Client: My target is a DGQHR domain: MKFAAIKAQMGIWKYYVTTLTFEDISNCVSPIPKEISNSDSYTNLLQRSITDNVENIKEYILKQPERFFNSIVLAIYNGNPKWYELDINVEEYSTYSVGVFEITPGEEIIFPVYGQHRVEGIKKAIIENPDLANEKVPVILIGHQNTSEGKQRTRRLFSTLNRRSF

My starting design is an 84-residue minibinder: MELEMIDDKLVVSIGAKGYTVTITLEEKPNGKHDVVIDITDDDTGKVVNRKEKTVVLKNVGDQDEVTQDSPRVNVTVLAKDLAV

Predicted complex (target, then binder):
């Protein structure tokens, strides 16, 4: 599976900006691992709230023609993901860092760091209405290292992105 | 700028002073990549300049958490390449 993307950096995070179809999300994106989401003693109460939210998002997708989502943040690890970069310099214009991102579905593990309820809502929505399968959602793709330090780093990012802020 | 995948090829289109620069990156069966750069006159729709090369992608030292290796192709278009 190949998709076009723009590579960029903020702080320590290198990331890829792209769009994925609802079908791509449904086929390739796994639920967030519990060790990243920090599902502790509050799991039962939180789980019930999450389920209601997913149903509301599914209904929003199915019924609202003005539907729109902010970017989903996906983490990727394992397999052999490849980035083929074009460094484009057109005279008086800025350099562009664009390219082809290549994955082999089933080999890489991809999970939401931000937008986990939207991912599940999308999956449910296309089951009920398959005509939505080709709709696209904005995606930010980041690397995850499945080491003790990498898991802590991804957990901190999850906490930051999912924290209420004013 | 426009980016798309067409028939498993990356196609990049950039407008420049009445011209469109189109860069196509295609992986070949031998693992090499073909780069095609077309310069199209926006008024006529005709390709007025074309460059082609086959590249072997090199391991660049961009140690990205997503990929172990980040193969790179550098494309530079000069003012003389835009001239008719």
């Amino acid at each position: 599976m190949k998709f076009a993307a723009i590579k960029a950096q903020m702080g320590i995070w290198k990331y890829y900006v792209t769009t994925l179809t609802f079908e791509d999300i449904s086929n390739c994106v796994s639920p967030i691992p519990k060790e990243i989401s920090n599902s502790d003693s509050y799991t039962n109460l939180l789980q019930r709230s999450i389920t209601d939210n997913v149903e509301n998002i599914k209904e929003y997708i199915l019924k609202q023609p003005e539907r729109f989502f902010n970017s989903i943040v996906l983490a990727i690890y394992n397999g052999n993901p490849k980035w083929y970069e074009l460094d484009i310099n057109v005279e008086e214009y800025s350099t562009y860092s664009v390219g082809v991102f290549e994955i082999t579905p089933g080999e890489e593990i991809i999970f939401p760091v931000y937008g986990q309820h939207r991912v599940e809502g999308i999956k449910k929505a296309i089951i009920e209405n398959p005509d939505l399968a080709n709709e696209k959602v904005p995606v930010i793709l980041i690397g995850h290292q499945n080491t003790s330090e990498g898991k802590q780093r991804t957990r901190r990012l999850f906490s930051t992105l999912n924290r209420r802020s004013f | 700028m426009e980016l798309e995948m067409i028939d498993d090829k990356l196609v990049v289109s950039i407008g420049a002073k009445g011209y469109t620069v189109t860069i196509t990156l295609e992986e070949k069966p031998n693992g090499k990549h073909d780069v095609v750069i077309d310069i199209t006159d926006d008024d006529t729709g005709k390709v007025v300049n074309r460059k082609e090369k086959t590249v072997v992608l090199k391991n660049v030292g961009d140690q990205d958490e997503v990929t172990q290796d980040s193969p790179r192709v550098n494309v530079t278009v000069l003012a003389k390449d835009l001239a008719v």

Where does it sit?

Consultant: Binder residues 71 to 77 pair edge to edge with the target strand around E85 to N89. Hydrophobic binder side chains cover target A4, L86, I88 and V100, while the loop around binder V66 reaches target Y16, F101 and R153. All structures and effects here are computed from a model's assessment of the interface, not measured.

Client: How does binding shift, if at all, with L3F?

Consultant: No real shift is predicted. In the first strand, phenylalanine keeps leucine's contacts with target A4 and V98 and adds A5 and I6. Binder L10 and L25 lose contacts, perhaps cancelling the gain, so the start remains the baseline.

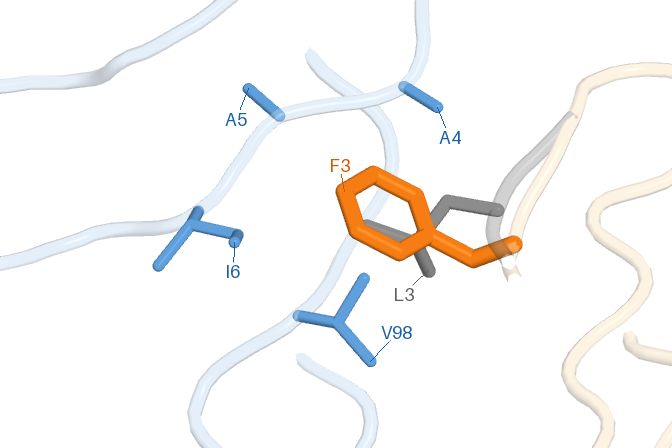
L3F beside target A4, A5, I6 and V98, with the old side chain gray, the new one orange and target residues blue. Dashes in these pictures mark polar contacts in a single prediction; the discussion ignores those that don't recur across predictions.

Client: Is P71Y better, worse or a tie?

Consultant: Better in the prediction, and it becomes the baseline. Both residues lie against target Y84, but tyrosine supplies the backbone NH that proline lacks. Position 71 and binder D69 now make backbone hydrogen bonds to target W83, probably helping by extending the strand pairing.

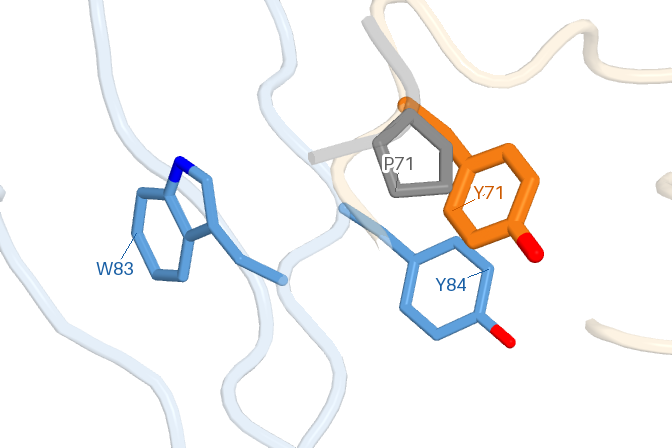
P71Y with target W83 and Y84.

Client: Is L82G expected to increase affinity?

Consultant: No change is expected, and the baseline stays. This loop leucine only grazes target V90 and Y93, and glycine makes no lasting contact, so there was probably little to lose.

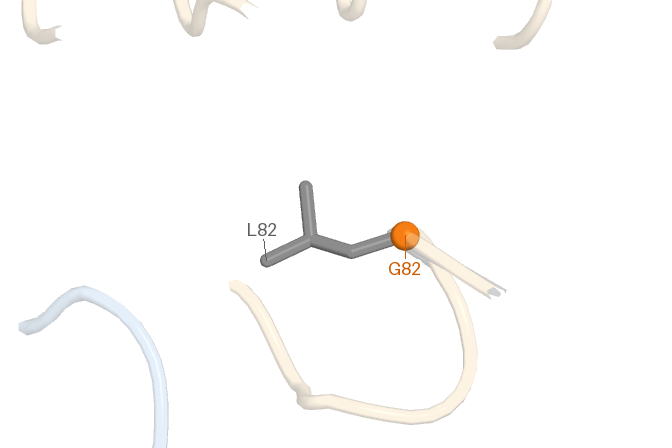
L82G, with the old binder overlaid on the new pose and no target residue close enough to draw.

Client: Which way does binding move with H33Q and Y71E?

Consultant: Sharply downward in the model, so both are dropped. Strand residue H33 rests on target Y84, which glutamine hardly reaches. E71 keeps the backbone bonds and still touches Y84. Removing two rings around that tyrosine may be the cost, though neither mutation is isolated.

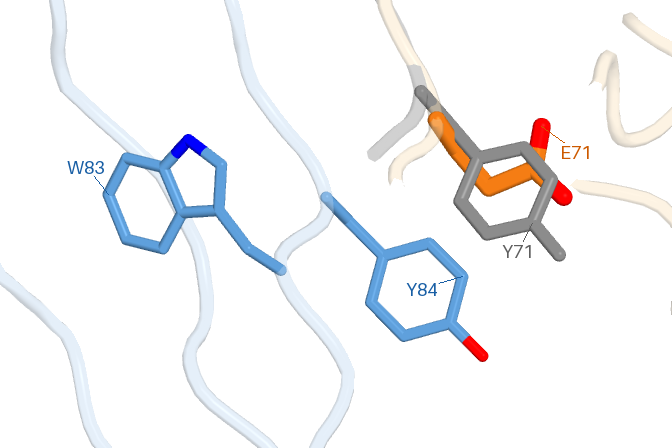
Y71E with target W83 and Y84.

Client: How would you tag E65Q with V66P?

Consultant: A predicted tie, leaving the baseline unchanged. In this loop, glutamine gives up the salt bridge to target R153. Proline keeps target F101 and G143 but trades Y16 and I142 for I76, and binder D64 loses its bonds to target K7 and Y16. Those polar links appear dispensable here.

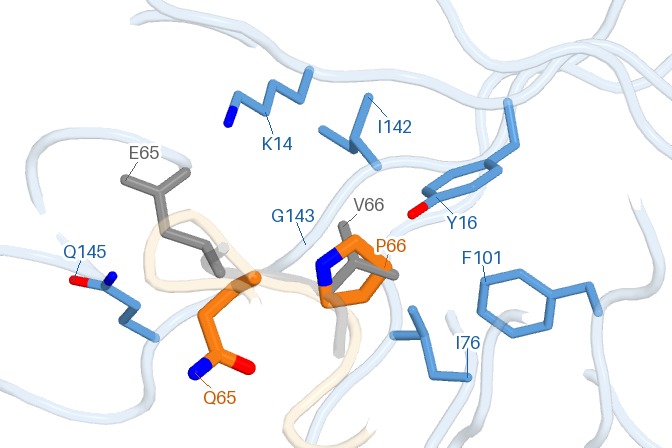
V66P and E65Q with target K14, Y16, I76, F101, I142, G143 and Q145.

Client: Should L10Y raise affinity?

Consultant: No, a large decrease is expected, so leucine stays. From the second strand it nestles against target L86, G99 and V100. Tyrosine keeps only V100, and binder M5 loses target F3 and A4. The patch seems too tight for a large ring with a polar tip.

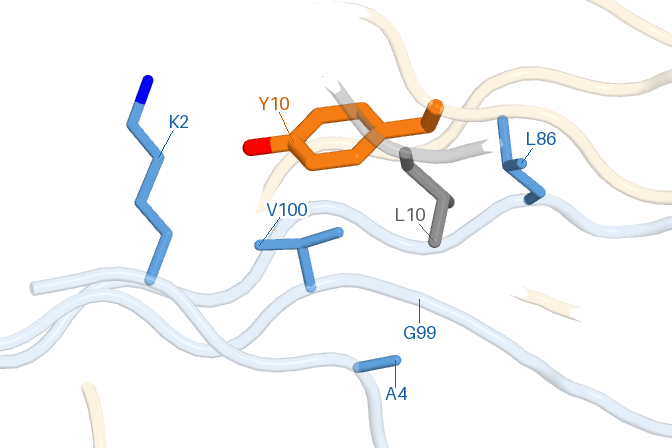
L10Y with target K2, A4, L86, G99 and V100.

Client: Do K17F and L57I shift binding?

Consultant: Downward, by prediction, and neither is kept. Both sit in loops. F17 touches target Y93 as lysine does, although binder A16 loses that contact. Isoleucine, branching closer to the backbone, loses leucine's hold on target Y84. Either could be responsible.

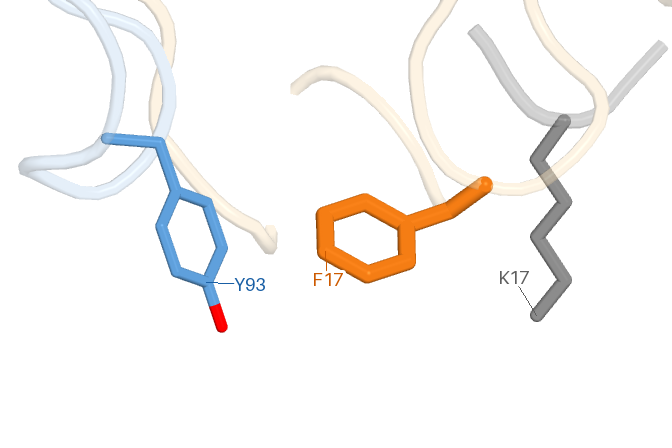
K17F with target Y93.

Client: Better, worse or tie for A16V with V75F?

Consultant: Worse, as modelled, so the baseline holds. Second-strand residue 16 switches from target Y93 to V90. In the pairing strand, F75 keeps its backbone bonds to target D87 and N89 and adds contact with L86. The contacts don't explain the decline.

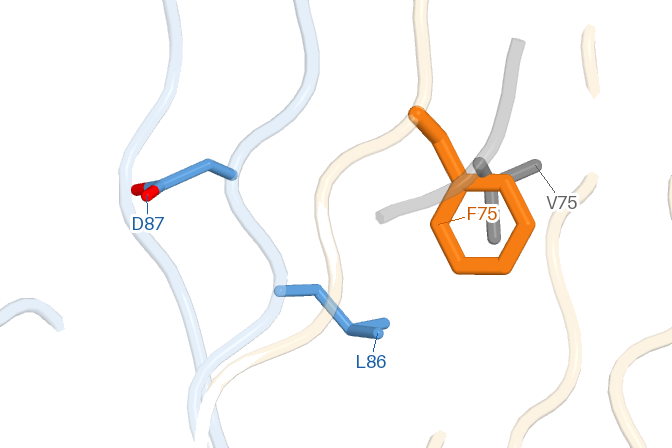
V75F with target L86 and D87.

Client: Is an increase expected from E27R with L78V?

Consultant: No, a decrease is expected, and both are discarded. Third-strand E27 forms a salt bridge with target K2 but sits near the like-charged E102. Arginine pairs with E102 instead and hydrogen bonds to target Y84. Loop residue 78 only brushes target E91 either way. The charges look favorable, so the cause is unclear.

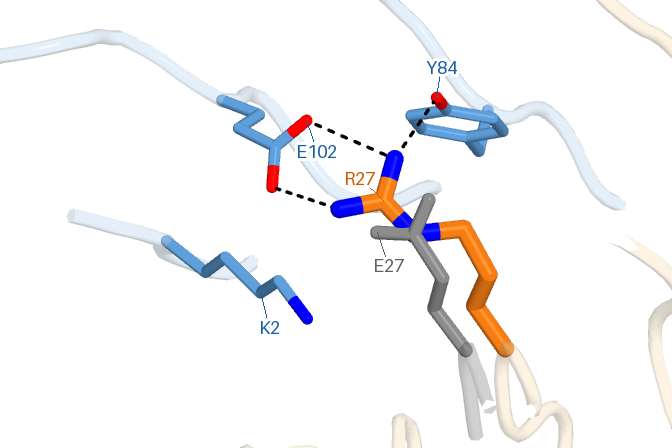
E27R with target K2, Y84 and E102.

Client: What shift comes with K17W?

Consultant: Essentially none is predicted, so lysine stays. Tryptophan keeps the contact with target Y93 and adds E92, but extra bulk in this loop seems to earn nothing.

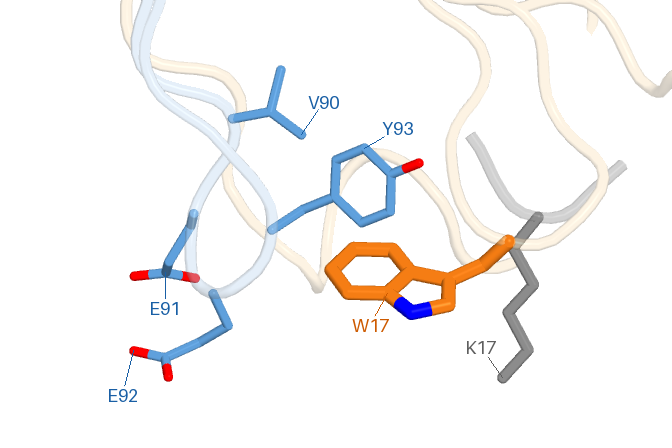
K17W with target V90, E91, E92 and Y93.

Client: Which tag fits T67A with D69K?

Consultant: Better, by computation, and both join the baseline. Alanine in the loop keeps target F101 while releasing P81 and K82. At the start of the pairing strand, K69 loses aspartate's hydrogen bond to target N80, but it and binder Q68 gain backbone bonds to target P81. Longer pairing may explain the gain, though the credit can't be divided.

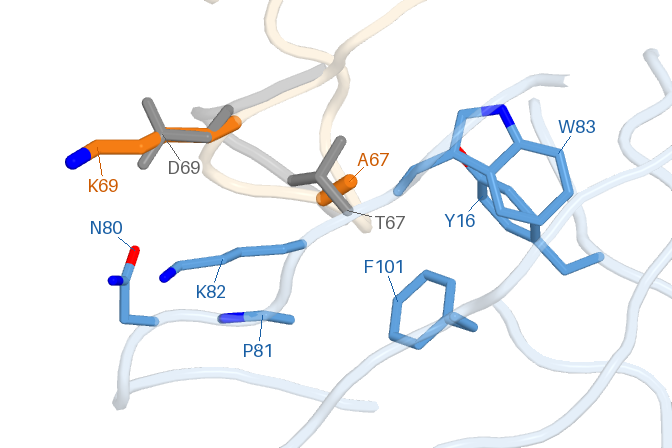
T67A and D69K with target Y16, N80, P81, K82, W83 and F101.

Client: Would L25Q with N74F increase affinity?

Consultant: No, a steep decrease is expected, and both are rejected. Third-strand L25 and pairing-strand N74 only skim target Y84 and D87, respectively. The variant has no reliable predicted placement, so its contacts can't be read. Losing leucine might disturb the binder's own core, but that is conjecture.

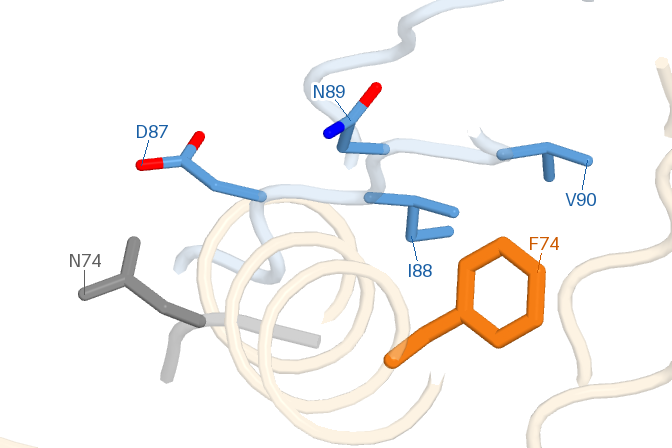
N74F, overlaid on the earlier design's pose, with target D87, I88, N89 and V90.

Client: Does binding shift with Q63N and A79K?

Consultant: It shifts upward in the model, making this the baseline. Loop residue 63 has no stable target contact before or after. Just past the pairing strand, K79 keeps alanine's backbone hydrogen bond to target E91 and adds a salt bridge to E92. That charge match is a plausible cause, though it isn't isolated.

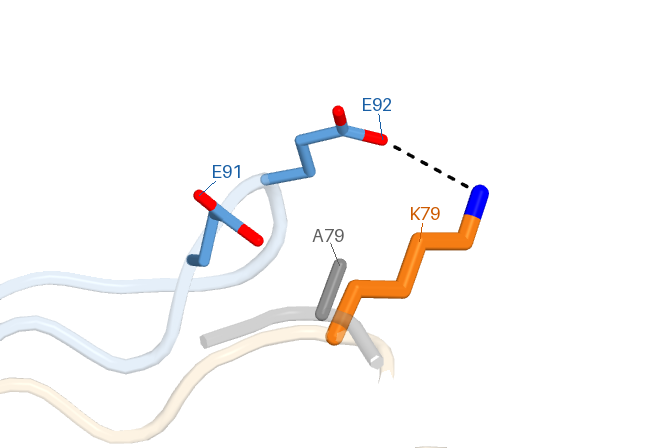
A79K with target E91 and E92.

Client: And your tag for V73L with V77I?

Consultant: A tie is predicted, so the valines stay. Both pairing-strand positions keep their backbone bonds, with 73 still against target L86 and 77 against V90. Slightly larger aliphatic groups seem to do the same job.

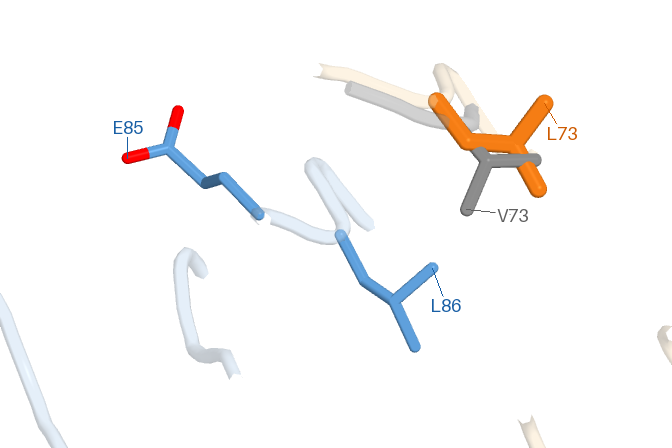
V73L with target E85 and L86.

Client: Is Q68K expected to strengthen binding?

Consultant: No change is expected, and it isn't adopted. This loop residue's packing moves from target N80 to P81, while its backbone bond to P81 persists. The backbone probably matters more than the side chain.

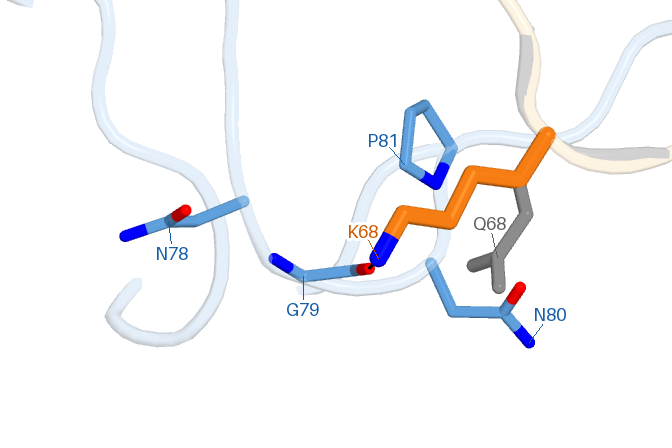
Q68K with target N78, G79, N80 and P81.

Client: How does binding respond to E65R with K69F?

Consultant: It drops steeply in the prediction, so neither carries forward. Arginine turns the salt bridge with target R153 into a meeting of positive charges. F69 keeps the backbone bond to target W83 and touches N80. The earlier variant with neutral Q65 tied, so repulsion is a likelier cause than the lost bridge, though F69 may contribute.

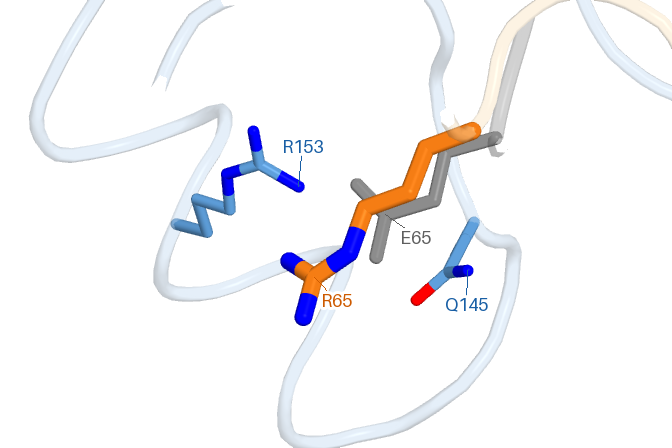
E65R with target Q145 and R153.

Client: Is Y71R with V77Y better, worse or tied?

Consultant: Far worse, as computed, so the baseline stands. R71 keeps its backbone bonds and its contact with target Y84, but has no aromatic ring. Y77 still touches target V90 yet loses the backbone bond to E91, perhaps fraying the pairing. Either could account for the fall.

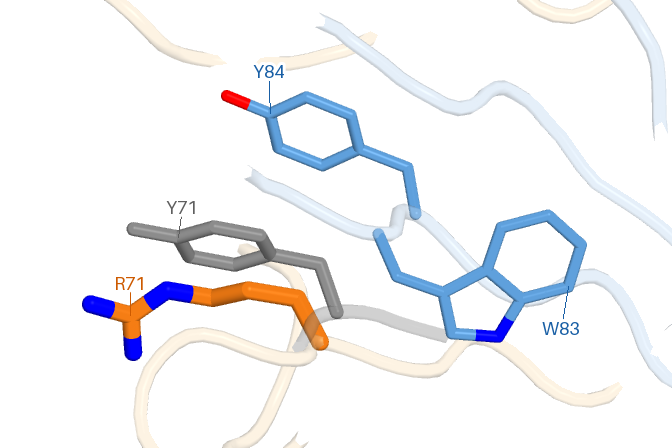
Y71R with target W83 and Y84.

Client: Which design comes out best overall?

Consultant: The one carrying Q63N, T67A, D69K, P71Y and A79K, predicted to bind far better than the start, with a confidently modelled interface: MELEMIDDKLVVSIGAKGYTVTITLEEKPNGKHDVVIDITDDDTGKVVNRKEKTVVLKNVGDNDEVAQKSYRVNVTVLKKDLAV

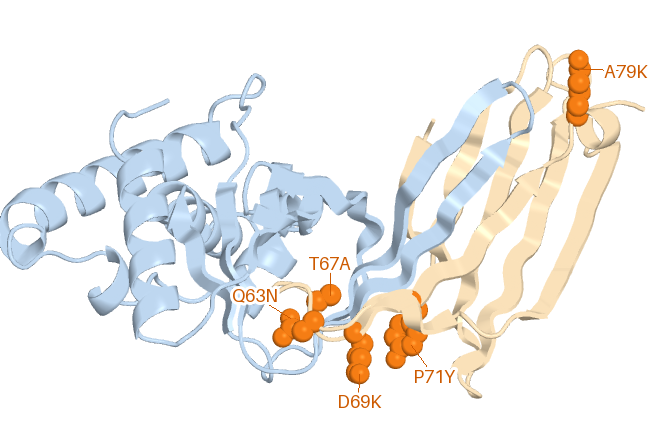
The final complex, with the target pale blue, the binder pale orange and side chains that differ from the start as orange spheres.

Client: So what does this target want from a binder?

Consultant: The predictions favor a long run of backbone pairing, from binder 68 to 79 along target P81 to E91. They favor tyrosine at binder 71 beside target Y84, with binder H33 and L57 alongside, and modest aliphatic side chains at binder 10, 73, 75 and 77 against target L86, V90 and V100. Binder A67 with K69 is favored, as is K79 facing target E92, though each gain came from paired mutations.

Avoid tyrosine at binder 10 and proline at 71. On weaker evidence from double mutations, keep binder L25 and N74, and avoid charged residues at 71, aromatics at 75 and 77, and a positive charge at 65 facing target R153. Extra bulk at binder 3 or 17 adds contacts without any predicted gain.